# Recognition of an OmpH Family Outer Membrane Protein by a Three-Helix Minibinder

Target, OmpH family outer membrane protein: MKRLLFVLTMLAALTASAQTEEQPVQAEKALFGYLSYDSAMHAMPDYALVLAQMAELREKYEAEQQRVADDFNKKYEEFLDGLSSFPQTILQKRQSELQEMLDKNIAFKKEGQRLLGMAEEEALAPLRQRLADVLATLGQQRGYAFILNTDLNAVPYINPTQGEDINEVVKELLK

Starting binder: MSYIRREMKGMSPKEIKRFLAQVKFIKALIEHFLEKSDDEDEVLEKVAERFGIEKENAREILNA

Modelled complex:
Amino acid sequence: MKRLLFVLTMLAALTASAQTEEQPVQAEKALFGYLSYDSAMHAMPDYALVLAQMAELREKYEAEQQRVADDFNKKYEEFLDGLSSFPQTILQKRQSELQEMLDKNIAFKKEGQRLLGMAEEEALAPLRQRLADVLATLGQQRGYAFILNTDLNAVPYINPTQGEDINEVVKELLK
Amino acid sequence: MSYIRREMKGMSPKEIKRFLAQVKFIKALIEHFLEKSDDEDEVLEKVAERFGIEKENAREILNA
């Protein structure tokens, strides 16, 4: 910083200078931002709505899984009750049918887990895009070279004069 | 899988096919009941009794 002294009344000598200017106190301008990505995601109101939507969808899949399991259990008990009264060829056919039911129930559970995962990713995609847009806008406005994600201790050290914690600003922008 | 290999010794191809279908069914049945029960020993014992095998052999089938 340079301080203009009370004016050098001898302008020829002045260059208020000694204008070997000490640089004024530098404006502190962060070179990059940082935040917890997960914390920002969880702070969006729509994140709670996605969780509720996914919980409801999961409950429906679990109810159907329970229904087909109960149907199998009933037919399995009927199979056991018939072990002493039916010919072997009929019992072999019934056992094969029970195996088909188990295979279908396993496949349904596996497909349901896959579909739930896809539905979650699809539901979160707009939130990820919203966050990406906010981060890009903020980074451009503040002149950041990049924004770091600190989740999982990915950034063990940040120089406090060069990096700026933007978690609270980002959370406010995401409201 | 020493139980499964021992049981197949001396079987015809048709007998082997039937035995392996039974092993597959027993494994799937145990897995089915274990989704609802934390008591593995109880599930193994009940299934083993129903199919006339030892509980230890049912455990080997589950882990096969």
């Amino acid at each position: 910083m340079k301080r203009l002294l009370f004016v050098l009344t001898m302008l020829a000598a002045l260059t208020a200078s000694a204008q070997t200017e000490e640089q004024p106190v530098q404006a502190e301008k962060a070179l990059f931002g940082y935040l917890s990505y997960d914390s920002a995601m969880h702070a969006m109101p729509d994140y709670a709505l996605v969780l509720a939507q996914m919980a409801e969808l999961r409950e429906k899949y679990e109810a159907e899984q329970q229904r087909v399991a109960d149907d199998f259990n009933k037919k399995y008990e009927e199979f056991l009750d018939g072990l002493s009264s039916f010919p072997q060829t009929i019992l072999q056919k019934r056992q094969s049918e029970l195996q088909e039911m188990l295979d279908k129930n396993i496949a349904f559970k596996k497909e349901g887990q896959r579909l739930l995962g896809m539905a979650e990713e699809e539901a979160l995609a707009p939130l990820r895009q919203r966050l990406a847009d906010v981060l890009a806008t903020l980074g451009q406005q503040r002149g950041y070279a990049f924004i770091l994600n600190t989740d999982l201790n990915a950034v063990p050290y940040i120089n406090p004069t060069q990096g700026e914690d933007i978690n609270e600003v980002v959370k406010e922008l995401l409201k | 899988m020493s139980y499964i290999r021992r049981e197949m010794k001396g079987m015809s191809p048709k007998e082997i096919k039937r035995f392996l279908a039974q092993v597959k069914f027993i494994k799937a049945l145990i897995e089915h009941f274990l989704e609802k029960s934390d008591d593995e020993d109880e599930v193994l014992e009940k299934v083993a009794e129903r199919f006339g095998i030892e509980k230890e052999n049912a455990r080997e089938i589950l882990n096969a």

Every structure here is computed, and mutants are ranked by predicted interface scores, not by measured affinities.

## 1. F25Y + S37N

Phe25, on the binder's helix 2, lies against the target's Gln95, Leu98, Gln99 and Leu102, and its backbone hydrogen-bonds to Gln99. Ser37, in the loop after that helix, has no steady target contact. This mutant changes both.

It is predicted to strengthen binding and becomes the running best. Tyr25 keeps Gln95, Gln99 and Leu102 but loses Leu98 and the backbone hydrogen bond, while Asn37 still touches nothing. Binder residues Ala28 and Leu29 now reach Leu102, which may compensate, though the contacts do not fully explain the gain.

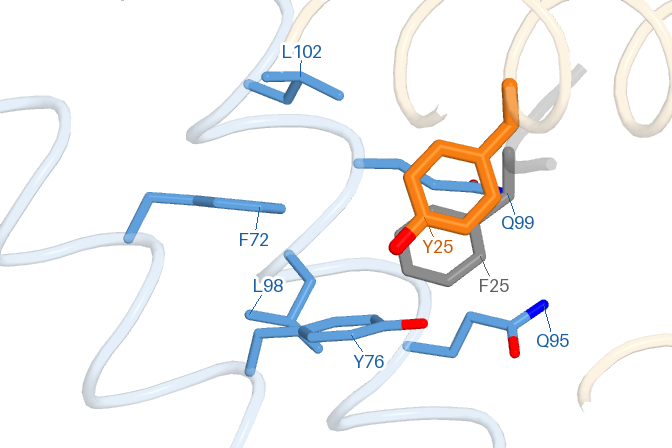
F25Y, with the old side chain in gray, the new one in orange and the target's Gln95, Leu98, Gln99 and Leu102 among the residues in blue. Here and below, any dashes link polar atoms that lie close in one sampled model; the discussion ignores those that don't recur across predictions.

## 2. F33L + K36Y + R50I

Three binder positions change. On helix 2, Phe33 sits against the target's Tyr76 and Lys36 hydrogen-bonds to Gln66. On helix 3, Arg50 rests on Phe79 and hydrogen-bonds to Gln95.

The mutant comes out far behind in the prediction, and the running best stands. The model no longer places the binder reliably, so there are no new contacts to read. One likely factor is that Leu33 has no aromatic ring to set against Tyr76, but the three changes cannot be separated.

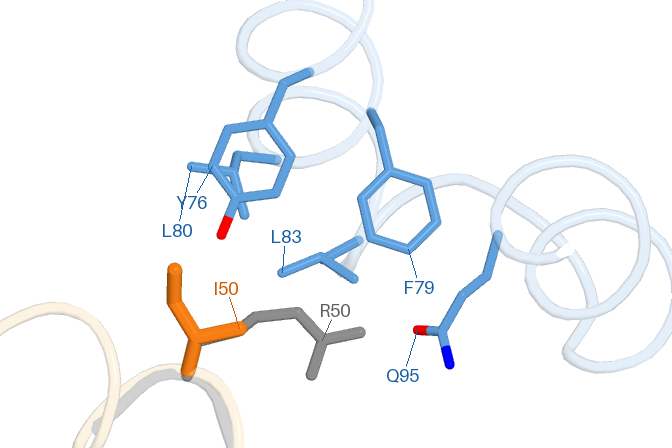
R50I laid onto the earlier design's pose, near the target's Tyr76, Phe79 and Gln95.

## 3. H32Y + F33T + F51W

The binder's His32 touches Ala69, Phe72 and Leu102 of the target and hydrogen-bonds to Asn73. Its neighbor Phe33 meets Tyr76, and Phe51, on helix 3, makes only a slight contact with Gln95. All three are replaced.

Affinity is expected to fall sharply, so the changes are dropped. No dependable placement of the binder emerges. Thr33 is small and polar where a large ring had faced Tyr76, which may be part of the reason; the bulkier Tyr32 and Trp51 could also contribute.

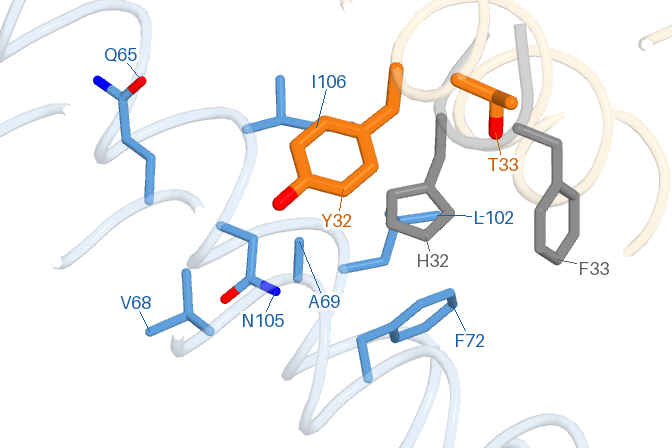
H32Y and F33T beside the target's Ala69, Phe72 and Leu102.

## 4. K36Q + K46D

Lys36, near the end of the binder's helix 2, hydrogen-bonds to the target's Gln66. Lys46, on helix 3, has no steady contact. One change removes a positive charge; the other reverses one.

The prediction puts this mutant behind the running best, which is kept. Gln36 now hydrogen-bonds to Asn73 instead of Gln66, and Asp46 still touches nothing. One polar contact has replaced another, so the contacts do not show where the loss comes from.

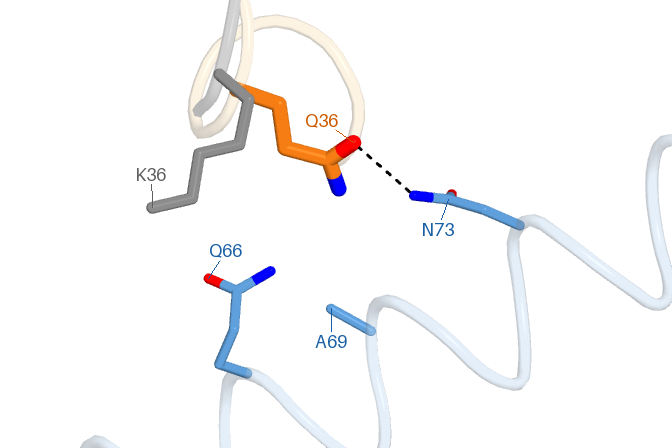
K36Q near the target's Gln66, Ala69 and Asn73.

## 5. Y25F + L29N + F33V + E35P

Four changes fall on the binder's helix 2. Tyr25 touches the target's Gln95, Gln99 and Leu102; Leu29 touches Phe72, Tyr76 and Leu102; Phe33 meets Tyr76; and Glu35 forms a salt bridge with Lys109.

Predicted binding weakens severely, and none of the four is carried forward. The binder's position is no longer well defined. Proline tends to disrupt helices and cannot supply Glu35's negative charge, so E35P is a strong suspect. Polar Asn29 and smaller Val33 may add to the damage.

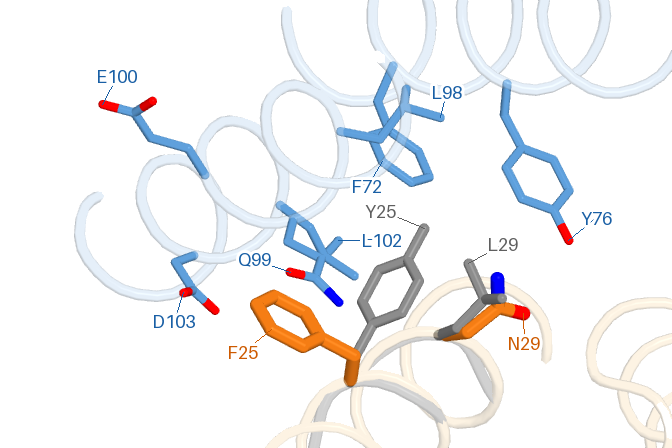
Y25F and L29N laid onto the earlier design's pose, near the target's Phe72, Tyr76, Gln99 and Leu102.

## 6. H32I + F33W

This mutant changes two adjacent residues on the binder's helix 2: His32, which touches Ala69, Phe72 and Leu102 and hydrogen-bonds to Asn73, and Phe33, which lies against Tyr76.

It falls far behind in the prediction, leaving the running best unchanged. The modelled complex is too uncertain to yield contacts. Trp33 is still aromatic, whereas the side chain of Ile32 cannot form a hydrogen bond with Asn73, so the change at 32 may matter more. The pair does not prove it.

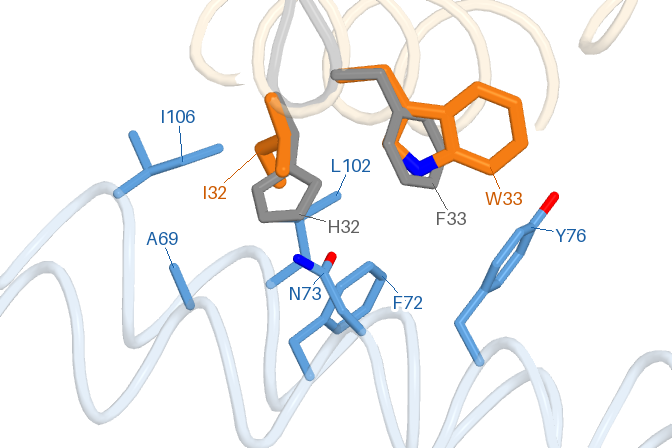
H32I and F33W laid onto the earlier design's pose, near the target's Phe72, Asn73 and Tyr76.

## 7. F33A + K36R

Here the binder's Phe33, set against the target's Tyr76, becomes alanine, and Lys36, hydrogen-bonded to Gln66, becomes arginine.

The mutant is expected to bind with much reduced affinity and is set aside. Again the model gives no trustworthy interface. Arg36 preserves the positive charge, while Ala33 gives up nearly all of the side chain facing Tyr76, so the lost ring is the likelier cause.

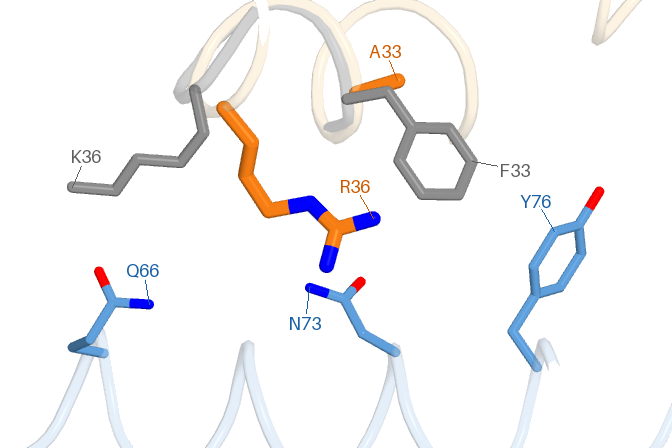
F33A and K36R laid onto the earlier design's pose, near the target's Gln66, Asn73 and Tyr76.

## 8. K36M + F51M

Lys36 of the binder hydrogen-bonds to the target's Gln66, and Phe51, on helix 3, grazes Gln95. Both become methionine.

Binding is predicted to weaken, though the modelled interface holds together, and the running best remains in place. Met36 lies against Asn73 without a hydrogen bond, and Met51 keeps the same slight contact with Gln95. A nonpolar side chain among polar target residues is a plausible reason for the loss.

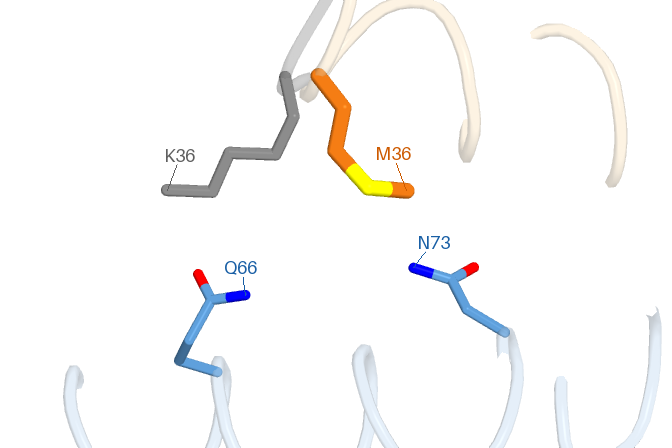
K36M near the target's Gln66 and Asn73.

## 9. Y25T + L29V + H32N

Three contact residues on the binder's helix 2 become smaller. Tyr25 touches Gln95, Gln99 and Leu102; Leu29 touches Phe72, Tyr76 and Leu102; His32 touches Ala69, Phe72 and Leu102 and hydrogen-bonds to Asn73.

The result is a large predicted loss, and the changes are discarded. The binder has no settled position in the model. Thr25 and Asn32 both lack a ring, so the target's nonpolar surface is probably less well covered. How much L29V contributes is unclear.

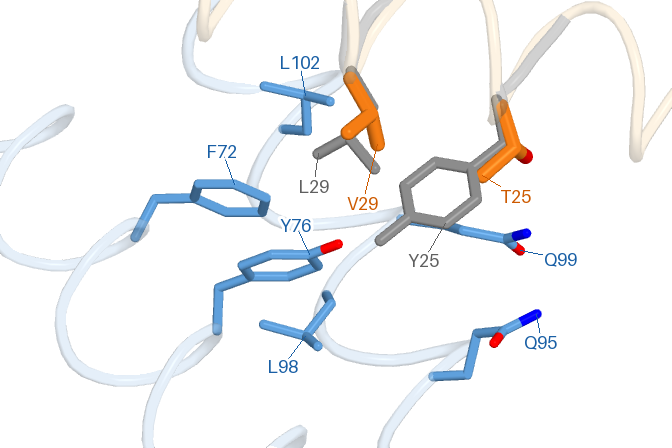
Y25T and L29V laid onto the earlier design's pose, near the target's Phe72, Tyr76, Gln95 and Leu102.

## 10. F33Y + E35L

On the binder's helix 2, Phe33 rests against the target's Tyr76 and Glu35 forms a salt bridge with Lys109. The first gains a hydroxyl; the second loses its charge.

Far behind in the prediction, this mutant does not displace the running best. Its interface cannot be read with confidence. Tyr33 remains aromatic, but Leu35 cannot pair with the positive Lys109, which makes the lost salt bridge the likelier problem.

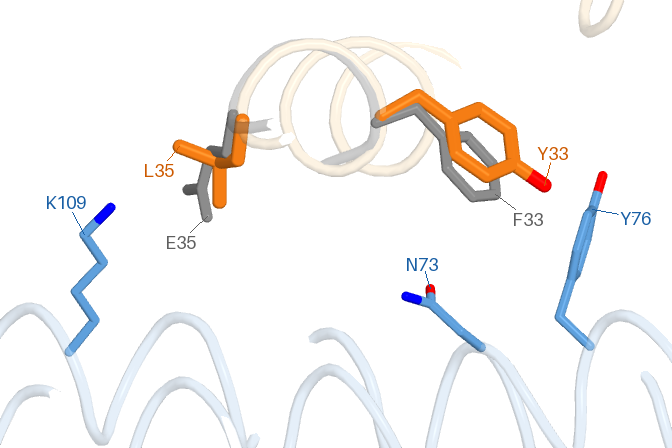
F33Y and E35L laid onto the earlier design's pose, near the target's Asn73, Tyr76 and Lys109.

## 11. Y25F + F33W + R50D

The binder's Tyr25 touches Gln95, Gln99 and Leu102, Phe33 touches Tyr76, and Arg50 rests on Phe79 and hydrogen-bonds to Gln95. All three change, with position 50 switching from positive to negative.

Predicted binding is about level with the running best, which is retained. Phe25 now touches Phe72, Tyr76, Gln95, Leu98 and Gln99, and its backbone hydrogen-bonds to Gln99. Trp33 keeps Tyr76; Asp50 hydrogen-bonds to Tyr76 and also touches Leu80. Wider contact at 25 may be offset by the loss of Arg50's contacts.

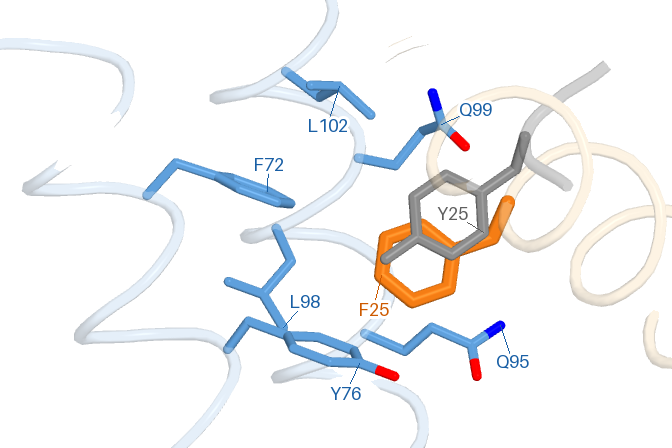
Y25F near the target's Phe72, Tyr76, Gln95, Leu98 and Gln99.

## 12. F33L + R50K + F51A

Phe33 of the binder lies against the target's Tyr76, Arg50 touches Phe79 and hydrogen-bonds to Gln95, and Phe51 makes a marginal contact with Gln95. This mutant alters all three.

A steep drop in affinity is expected, and nothing is carried forward. The binder's placement is unreliable. Lys50 keeps the positive charge, so the loss of aromatic rings at 33 and 51 is a reasonable suspicion, with no way to divide the blame.

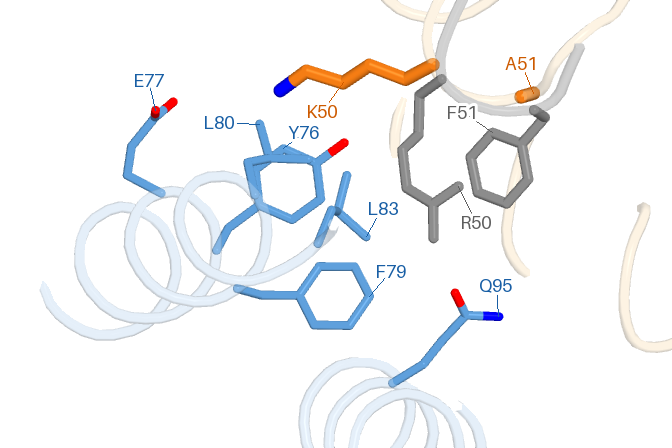
R50K and F51A laid onto the earlier design's pose, near the target's Tyr76, Phe79 and Gln95.

## 13. Y25K + L29I + E35F + R50A

Four binder contacts change: Tyr25 with Gln95, Gln99 and Leu102; Leu29 with Phe72, Tyr76 and Leu102; Glu35 with Lys109; and Arg50 with Phe79 and Gln95.

The mutant lags far behind in the prediction, so the running best persists. No firm interface is modelled. Lys25 brings a charge to a partly nonpolar surface, and Phe35 cannot form the salt bridge with Lys109. Either could contribute.

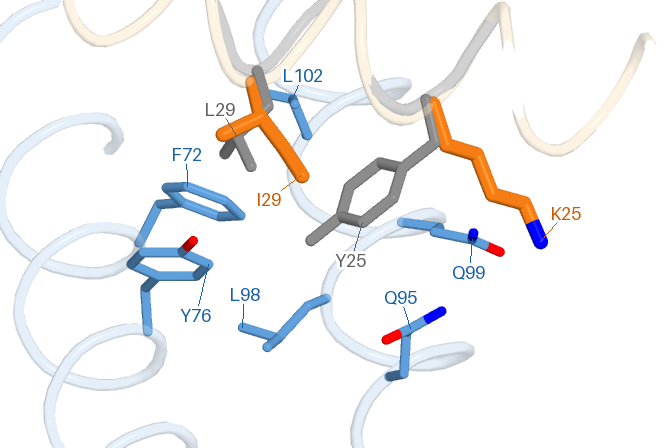
Y25K and L29I laid onto the earlier design's pose, near the target's Phe72, Tyr76, Leu98 and Leu102.

## 14. E7R + R18D + K36Q

Glu7, on the binder's helix 1, and Arg18, on helix 2, have no steady target contact, and both reverse their charge. Lys36, hydrogen-bonded to the target's Gln66, becomes glutamine.

This mutant comes out ahead in the prediction and becomes the running best. Gln36 hydrogen-bonds to Asn73, while Arg7 and Asp18 still make no steady contact. The contacts leave the gain largely unexplained. They do show that K36Q can sit in a stronger predicted binder, although it fell behind alongside K46D.

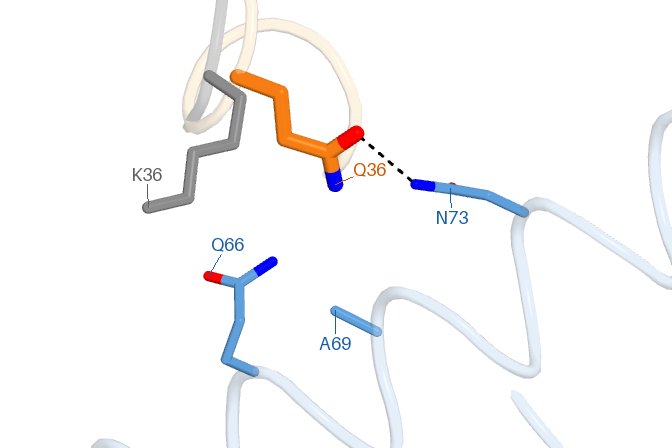
K36Q near the target's Gln66, Ala69 and Asn73.

## 15. Q22F + Y25F + L29V + F51H

On the binder's helix 2, Gln22 has no steady contact, Tyr25 touches Gln95, Gln99 and Leu102, and Leu29 touches Phe72, Tyr76 and Leu102. Phe51, on helix 3, has no steady contact. All four change.

Affinity is expected to improve, and this mutant is the new running best. Phe25 touches Tyr76, Phe79, Gln95, Leu98 and Gln99, with its backbone hydrogen-bonded to Gln99. Val29 keeps only Tyr76, Phe22 just reaches Gln95, and His51 touches and hydrogen-bonds to Tyr76. Elsewhere, Asp18 hydrogen-bonds to Gln92 and Arg50 forms a salt bridge with Glu77, while Gln36 loses Asn73. The added aromatic and polar contacts probably help, but no single change can be credited.

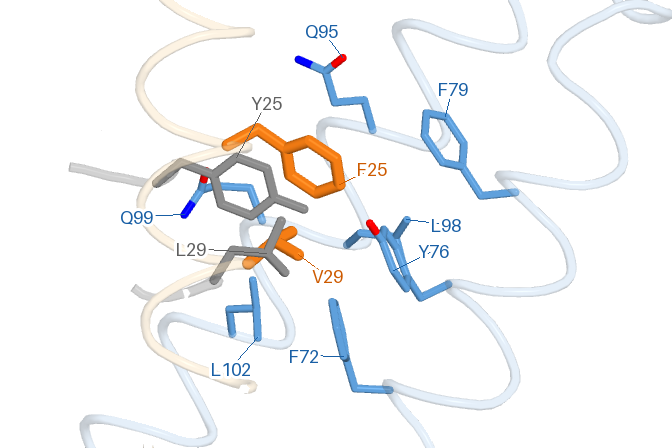
Y25F and L29V near the target's Tyr76, Phe79, Gln95, Leu98 and Gln99.

## 16. K14R + F25L + F33L

Lys14, on the binder's helix 2, lightly touches the target's Gln92. Phe25 touches Tyr76, Phe79, Gln95, Leu98 and Gln99, and Phe33 lies against Tyr76. The last two lose their rings.

The mutant is predicted to bind less well, and the running best is kept. Leu25 retains Gln95, Leu98 and Gln99 but loses Tyr76, Phe79 and the backbone hydrogen bond. Leu33 gives up Tyr76 for a faint contact with Asn73, and Arg14 touches nothing steadily. New contacts from Gln36 to Asn73 and Arg50 to Asp81 do not make up the difference. Loss of aromatic contact is the likely reason.

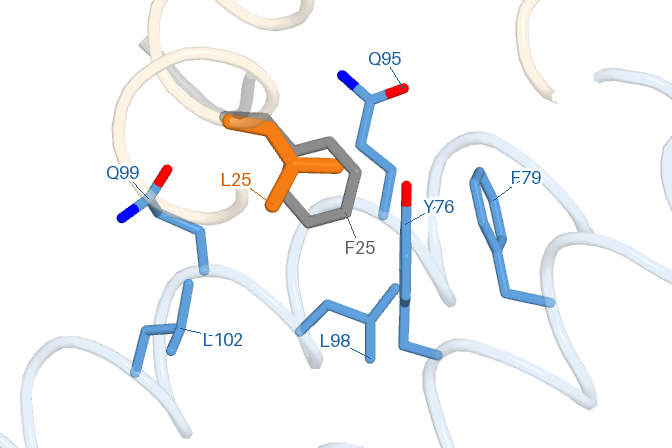
F25L near the target's Tyr76, Phe79, Gln95, Leu98 and Gln99.

## The final design

The overall best is the mutant from trial 15, predicted to bind far more strongly than the starting design.

Final binder: MSYIRRRMKGMSPKEIKDFLAFVKFIKAVIEHFLEQNDDEDEVLEKVAERHGIEKENAREILNA

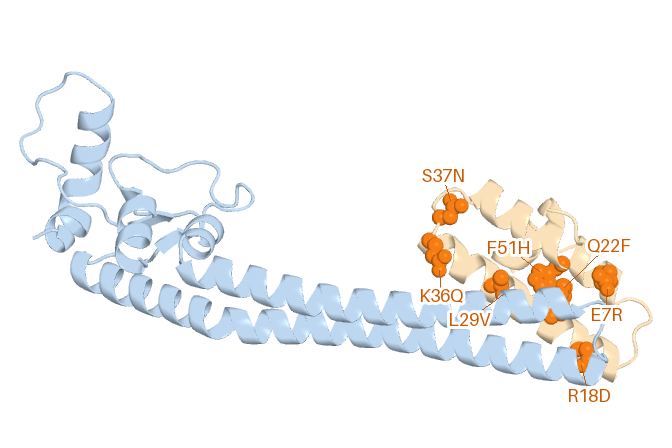
The whole final complex, with the target in pale blue, the binder in pale orange and the side chains that differ from the start as orange spheres.

## What this target wants from a binder

The predictions favor a binder whose helix 2 carries most of the interface. Position 25 wants an aromatic side chain: Phe and Tyr both appear in leading designs, while Thr, Lys and Leu appear only in weaker ones. Position 33 wants a ring against the target's Tyr76. Phe is the safest choice; Trp holds level in one combination and falls far behind in another. His32 is best kept, since Tyr, Ile and Asn all accompany large losses.

At position 35, the predictions favor a negative charge facing Lys109; Pro, Leu and Phe all coincide with steep drops. Position 29 accepts Leu or Val, though Val also appears in one poor combination. Position 36 seems to suit a polar side chain such as Gln, but Gln's record is mixed and Met falls behind.

On helix 3, Arg50 can pair with Glu77 and His51 can hydrogen-bond to Tyr76. Asp50 is tolerated once, while Ile, Lys and Ala at 50 occur only in much weaker mutants. What to avoid, then, is stripping rings from 25 and 33, or the charge from 35. Because changes nearly always came together, these remain tendencies, not isolated effects.